Fitting a nanobody loop to a gamma-glutamylcyclotransferase family protein

A surface that mixes oily and charged groups asks two things of a binder: cover the hydrophobic side chains, and leave each charge with water or a partner. This site, on a gamma-glutamylcyclotransferase family protein from Myxococcota, sets tyrosines and leucines beside acidic residues.

Target sequence: MVLFVYGTLMRGERAHELLGRARCLGLARTAPLFELADLGAYPALVRGGSTAVVGELYEPDWETLASLDIYEGCPDLFRRESIELDGGGRCEAYLMPAGQAMRLPRIASGDWRSRGG

Starting nanobody: EVQLVESGGGLVQPGGSLRLSCAASGRTSSIQVMGWYRQAPGKGRELVAGILTGTGETGYADSVKGRFTISRDNAKNTLYLQMNSLRPEDTAVYYCAFGLSPKALGYEKLYKYWGQGTLVTVSS

The predicted pose of the binder on its target:
């Protein structure tokens, strides 16, 4: 399966090691159907809006995926869902429910690494 | 399975100090966050302090910053809360809680394991 990561799991970010031996498939963007919310210590992908969110694609095995679900606080904090990528195709990503993210600041660029203006 | 037992609660005068302990038993290798919560009479349960096992990063409620210190002893599988300069509003049942994700810090419902609580009463 293919997983899109956009925050603390990206290469060079603090939790990247949790991907273990998952193969990196490269850089990607979501379809422009999302928003990126800022929780300070980590971002959240939210459905709705018109932002194409910047990230990376990986192929975790089932054991790695189970560990990532725990790290992401599933299902209470984040939920792993199918999403559309820019240019077509689908993969999985961790999303925060829109109601839970409603009052959070947004990262208009869609890029966690560019969040500081 | 992890089992948590708090100790160290009691009656103390304002300005006094207490040290709470939380002894953990069972399989703790997967624990990524440890925290102290408290519940005063007639109020909801609130975070007091939390610590991430991987980085040692801590977080504190504003009402306790500078007065309380969370710490842990990995060798003894024990979490501590040093409470100094105690005030009557610190009166509560104090609970320790352990979670499996560092994202649980500040998210009570992500803490998986809870102790039974220890009462702290701050009164003249």
């Amino acid at each position: 399966m293919v997983l899109f990561v956009y925050g603390t799991l990206m290469r060079g970010e603090r939790a990247h090691e949790l991907l273990g031996r998952a193969r990196c498939l490269g850089l990607a963007r979501t379809a422009p159907l999302f928003e990126l919310a800022d929780l300070g210590a980590y971002p959240a992908l939210v459905r709705g809006g018109s932002t194409a969110v910047v990230g990376e694609l990986y192929e975790p095995d089932w054991e790695t995926l189970a560990s990532l679900d725990i790290y992401e606080g599933c299902p209470d904090l984040f939920r792993r869902e199918s999403i559309e990528l820019d240019g077509g195709g689908r993969c999985e990503a961790y999303l925060m429910p829109a109601g839970q993210a409603m009052r959070l600041p947004r990262i208009a660029s869609g890029d966690w690494r560019s969040r500081g203006g | 399975e992890v089992q948590l037992v708090e100790s160290g609660g009691g009656l103390v005068q304002p300005g006094g100090s207490l040290r709470l302990s939380c002894a953990a038993s069972g399989r703790t290798s997967s624990i990524q966050v440890m925290g102290w919560y408290r519940q005063a009479p007639g109020k909801g349960r609130e975070l007091v302090a939390g610590i991430l096992t991987g980085t040692g990063e801590t977080g504190y409620a504003d009402s306790v910053k500078g007065r309380f210190t969370i710490s842990r002893d990995n060798a003894k599988n024990t979490l501590y809360l040093q409470m100094n300069s105690l005030r009557p509003e610190d009166t509560a049942v104090y609970y320790c809680a352990f979670g499996l994700s560092p994202k649980a810090l500040g998210y009570e419902k992500l803490y998986k394991y809870w102790g039974q609580g220890t009462l702290v009463t701050v009164s003249s």

Nothing here is measured; all structures and outcomes are computed predictions. Residues are numbered sequentially along each chain, not by an antibody scheme.

The nanobody engages through its third hypervariable loop, CDR3. Its Leu100 rests on target Ile70, Ser101 and Pro102 meet target Tyr71, and Lys103 forms a salt bridge with target Glu72. Its Tyr107 and Leu110 both lie against target Leu77.

Mutant 1. Carrying tyrosine in place of Ser101 and tryptophan in place of Tyr107, the binder is predicted to bind more weakly than the starting design. Ser101 hydrogen-bonds to the backbone of target Tyr71, where a ring may not fit. No reliable pose emerges to check this, and neither mutation is kept.

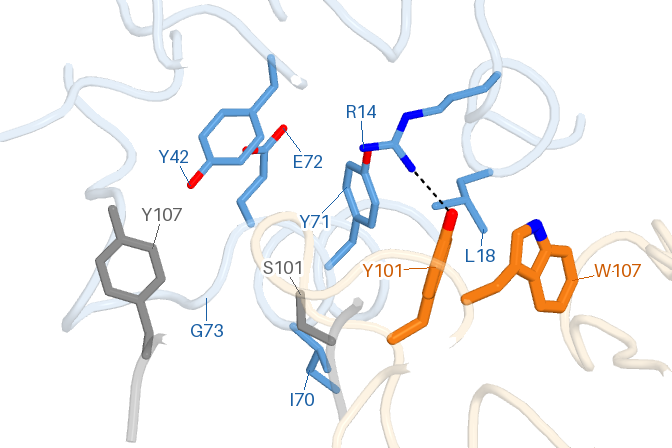
Tyrosine in place of Ser101 and tryptophan in place of Tyr107, with old side chains gray, new ones orange and target residues, including Tyr71, blue. These views use one predicted model apiece and draw its polar contacts as dashes; only those that persist from model to model count as bonds in the text.

Mutant 2. With arginine in place of Gly106 and phenylalanine in place of Tyr107, predicted binding is greatly enhanced. Phe107 keeps the contact with target Leu77 and adds target Asp76 and Gln100, while position 106 makes no lasting contact before or after. The ring may sit better, or replacing glycine may stiffen the loop. Both mutations carry forward.

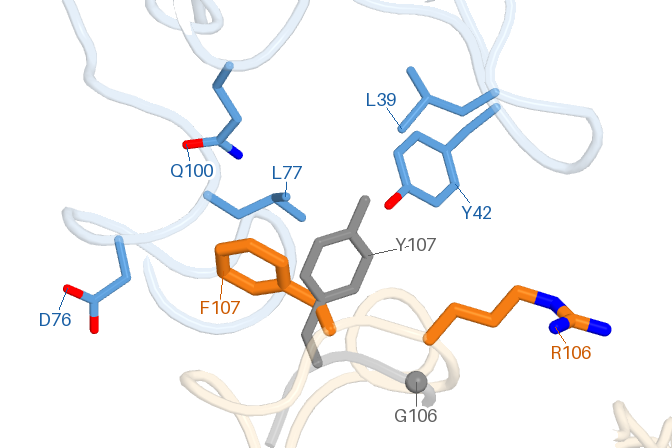
Arginine in place of Gly106 and phenylalanine in place of Tyr107, with target Asp76, Leu77 and Gln100.

Mutant 3. Arginine in place of both Phe107 and Leu110 amounts to a large predicted setback against the best design so far, mutant 2. Both old side chains cover target Leu77, which charged groups probably suit poorly. The mutant cannot be placed with confidence.

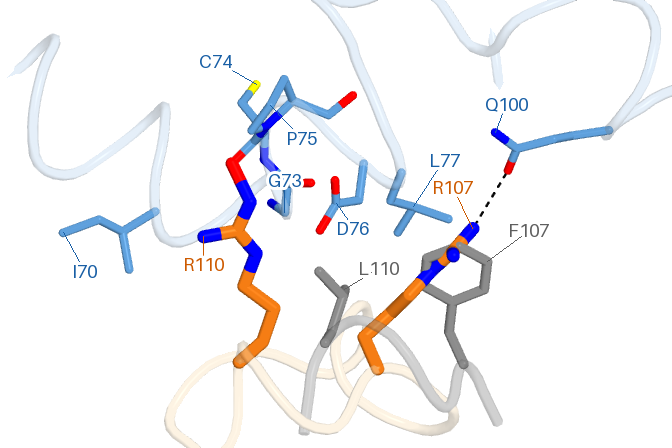
Arginine in place of Phe107 and Leu110, with target Gly73, Asp76 and Leu77.

Mutant 4. Arginine in place of Ser101 and serine in place of Lys103 give what is expected to be a far worse binder. Lys103 lies against target Tyr42, Tyr71 and Leu77 while pairing with Glu72. Serine has neither that reach nor that charge, although either mutation could explain the lack of a dependable pose.

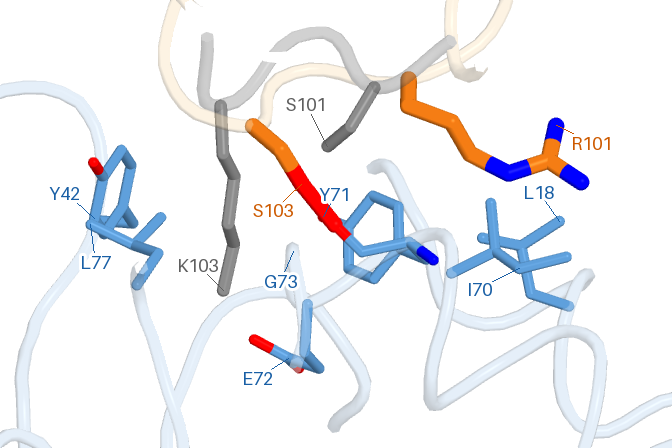
Arginine in place of Ser101 and serine in place of Lys103, with target Tyr42, Tyr71 and Glu72.

Mutant 5. Carrying leucine in place of Ser101 and histidine in place of Pro102, the binder forms a much weaker modelled interaction than mutant 2. Both original residues touch target Tyr71. Losing serine's hydroxyl and proline's rigidity may unsettle this stretch, but the new contacts are uncertain.

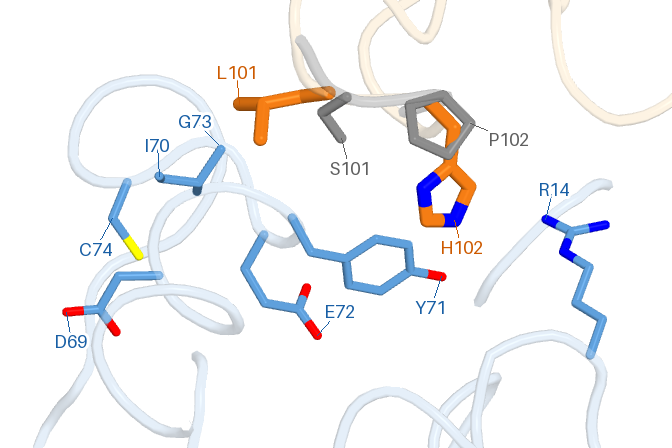
Leucine in place of Ser101 and histidine in place of Pro102, overlaid on the earlier pose with target Ile70 and Tyr71.

Mutant 6. With valine in place of Leu100 and alanine in place of Pro102, predicted binding is sharply diminished. Leu100 only grazes target Ile70 in mutant 2, whereas Pro102 rests on target Tyr71. That makes proline the likelier loss, though there is no trustworthy pose to confirm it.

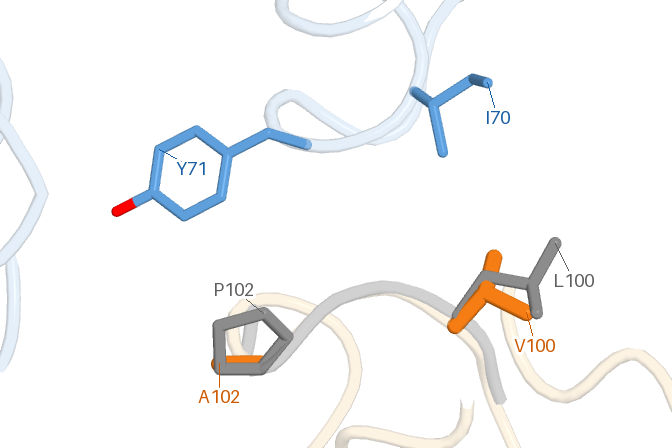
Valine in place of Leu100 and alanine in place of Pro102, with target Ile70 and Tyr71.

Mutant 7. Tyrosine in place of Phe107 and glycine in place of Leu110 add up to a predicted improvement. The restored tyrosine hydrogen-bonds to the backbone of target Leu39 and lies against Leu39, Tyr42 and Leu77. Gly110 gives up most of leucine's contact, and binder Lys103 leaves target Leu77, but binder Lys109 now reaches target Leu77 and Gln100. Removing bulk may let the loop settle differently. This becomes the best design so far.

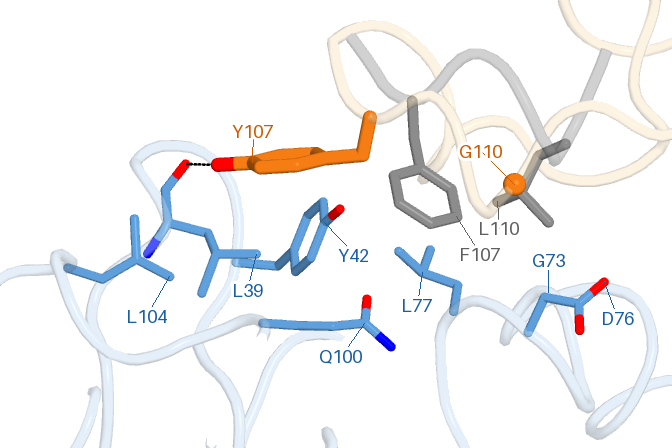
Tyrosine in place of Phe107 and glycine in place of Leu110, with target Leu39, Tyr42 and Leu77.

Mutant 8. Isoleucine in place of Leu100 and leucine in place of Ser101 are predicted to make a far worse binder than mutant 7. Isoleucine preserves the oily character facing target Ile70, but leucine has no hydroxyl to offer the backbone of target Tyr71. No convincing pose is found.

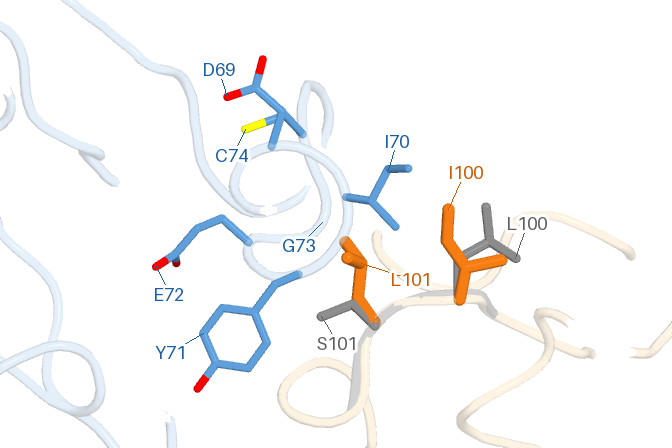
Isoleucine in place of Leu100 and leucine in place of Ser101, overlaid on the earlier pose with target Ile70 and Tyr71.

Mutant 9. Carrying asparagine in place of Glu57 and aspartate in place of Gly110, the binder is expected to hold the target far more weakly. Glu57, in CDR2, only brushes target Arg14, as Gly110 does target Leu77. Such light contacts do not explain the result, and the mutant's placement is unreliable.

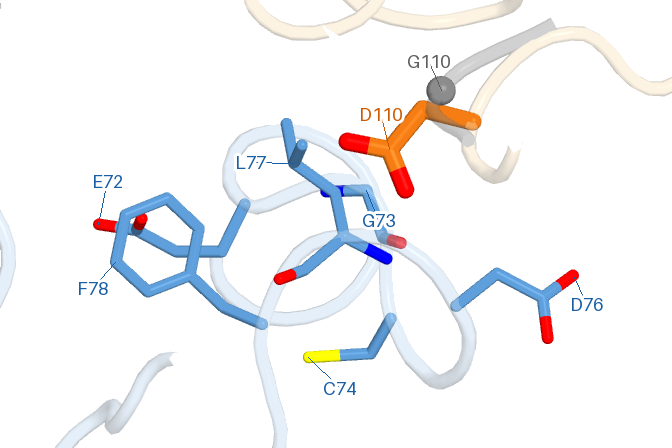
Aspartate in place of Gly110, overlaid on the earlier pose with target Asp76 and Leu77.

Mutant 10. With tyrosine in place of Ser101 and aspartate in place of Lys109, computed binding is greatly diminished. Lys109 lies against target Asp76, Leu77 and Gln100, so an acid there might be repelled by Asp76. The serine is also lost again, and no clear pose separates the two effects.

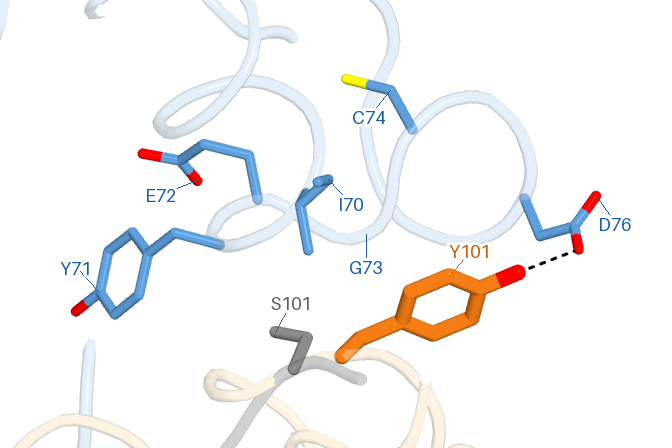
Tyrosine in place of Ser101, with target Ile70, Tyr71 and Glu72.

Mutant 11. For tyrosine in place of Pro102 and methionine in place of Tyr107, the prediction is a setback. Tyr102 adds a hydrogen bond to target Tyr71 and a contact with target Arg14. Met107 touches target Leu39, Leu77 and Met96 but lacks the hydrogen bond to Leu39, and binder Lys109 leaves target Leu77. The gains apparently do not repay the losses, so mutant 7 stays.

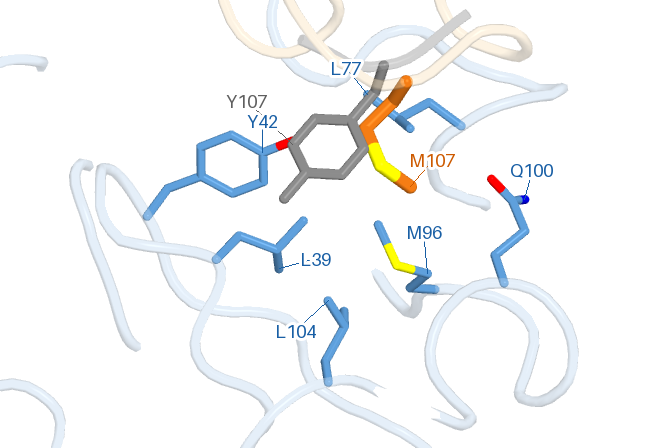
Methionine in place of Tyr107, with target Leu39, Leu77 and Met96.

Mutant 12. Lysine in place of Leu100 and glutamate in place of Tyr107 yield what is predicted to be a better binder. Lys100 still meets target Ile70, and Glu107 still meets target Leu39 and Leu77, presumably through their hydrocarbon stems. Position 107 loses its hydrogen bond and its contact with target Tyr42, so the contacts do not explain the gain. This is now the best design so far.

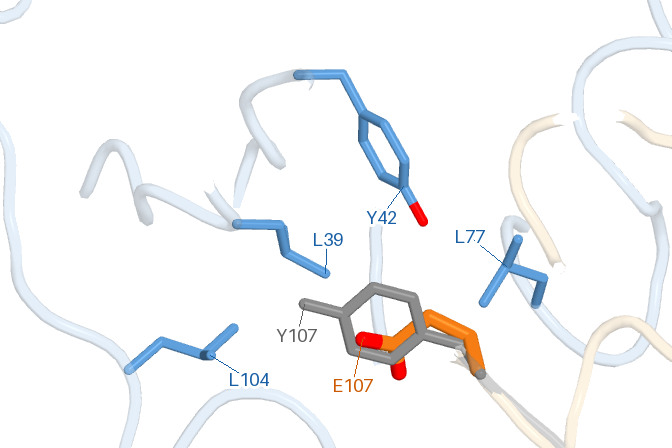
Glutamate in place of Tyr107, with target Leu39, Tyr42 and Leu77.

Mutant 13. Carrying arginine in place of both Lys100 and Ser101, the binder forms a far weaker predicted interaction than mutant 12. The first mutation conserves charge beside target Ile70, while the second may crowd the backbone of target Tyr71. The resulting pose is too uncertain to read.

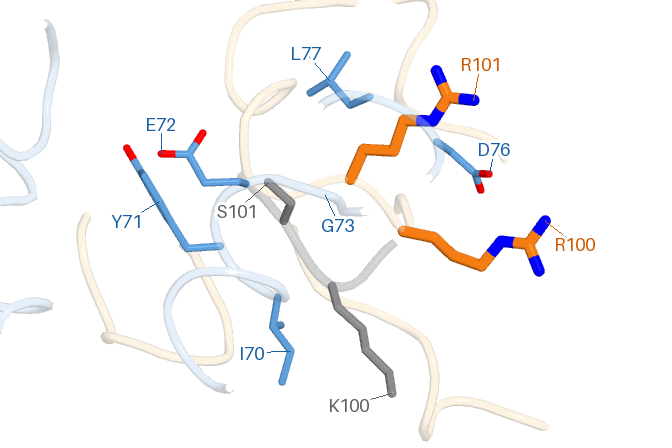
Arginine in place of Lys100 and Ser101, with target Ile70 and Tyr71.

Mutant 14. With threonine in place of Pro102 and isoleucine in place of Gly110, modelled binding falls steeply. Thr102 only skims target Tyr71 and Arg14, and Ile110 gains no firmer hold on target Leu77. The backbone hydrogen bond of binder Lys103 switches from target Tyr42 to Arg14, and binder Glu107 leaves target Leu39. This suggests a shifted loop, for which new contacts by binder Ala104 and Lys109 do not compensate.

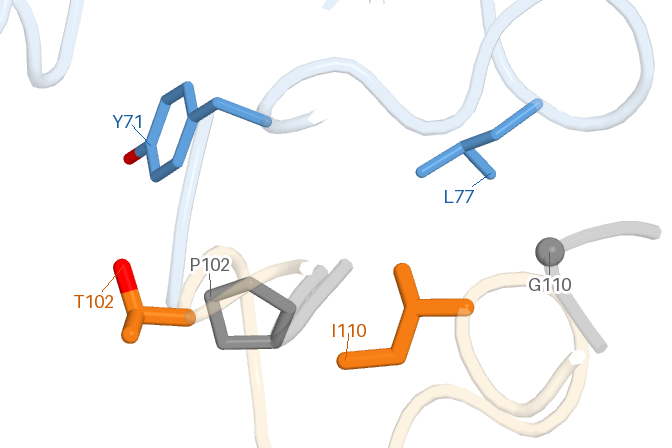
Threonine in place of Pro102 and isoleucine in place of Gly110, with target Tyr71 and Leu77.

Mutant 15. Threonine in place of Lys100 and lysine in place of Pro102 bring a large predicted setback. Threonine may fall short of target Ile70, and flexible lysine replaces the ring resting on target Tyr71. Without a credible pose, both explanations remain tentative.

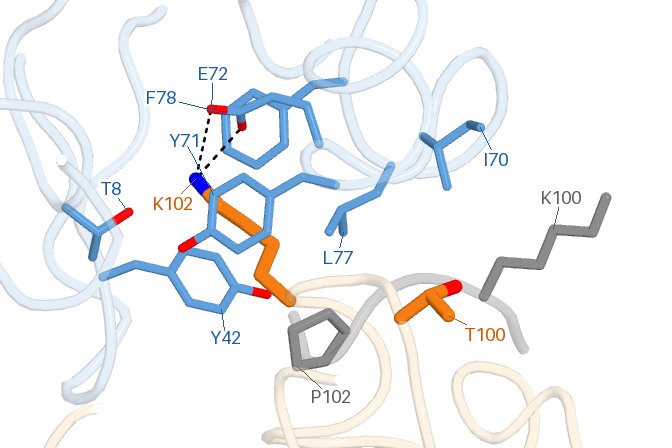
Threonine in place of Lys100 and lysine in place of Pro102, with target Ile70 and Tyr71.

Mutant 16. Serine in place of Lys103 and leucine in place of Gly110 are expected to make a much poorer binder, and leave its position unresolved. Serine cannot form the salt bridge to target Glu72. Earlier designs accommodate Leu110, which points to the lysine as the larger loss, though the loop has since changed.

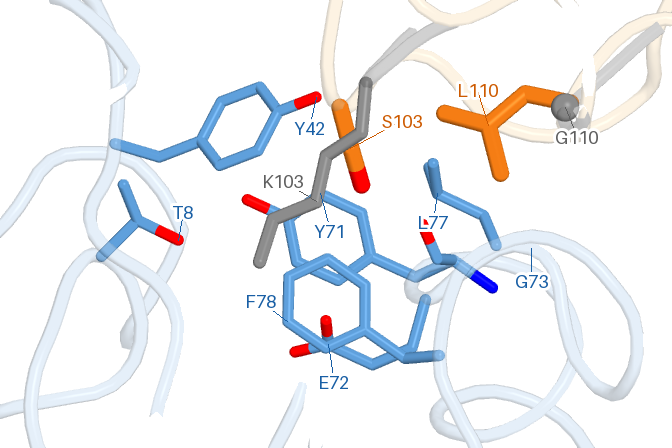
Serine in place of Lys103 and leucine in place of Gly110, overlaid on the earlier pose with target Tyr42, Glu72 and Leu77.

The best design overall is mutant 12, with lysine in place of Leu100, arginine in place of Gly106, glutamate in place of Tyr107 and glycine in place of Leu110. It is predicted to bind far better than the start, and its interface is modelled with moderate confidence.

Final nanobody: EVQLVESGGGLVQPGGSLRLSCAASGRTSSIQVMGWYRQAPGKGRELVAGILTGTGETGYADSVKGRFTISRDNAKNTLYLQMNSLRPEDTAVYYCAFGKSPKALREEKGYKYWGQGTLVTVSS

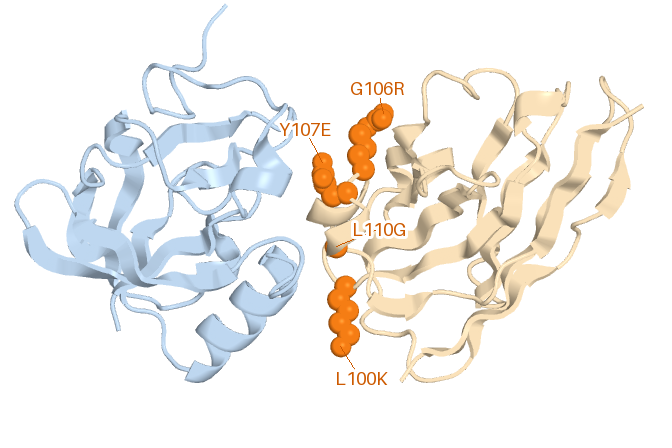
The final complex, with the target pale blue, the binder pale orange and side chains that differ from the start as orange spheres.

Because the mutations all come in pairs, preferences at single positions are inferences. The predictions favor keeping three binder residues: small Ser101 to hydrogen-bond with the backbone of target Tyr71, rigid Pro102 against that same tyrosine, and long, positive Lys103 to reach target Glu72 among Tyr42, Tyr71 and Phe78. Every mutant that alters one of them fares worse.

Around this core, they favor leucine or lysine at binder position 100 against target Ile70, and phenylalanine, tyrosine or glutamate at 107 against target Leu77. They also favor keeping binder Lys109 beside target Leu77 and Gln100, together with Gly110 and Arg106, although the arginine has no steady partner. They argue against bulk at 101, a short neutral side chain at 103, aspartate at 109 or 110, and paired arginines over target Leu77.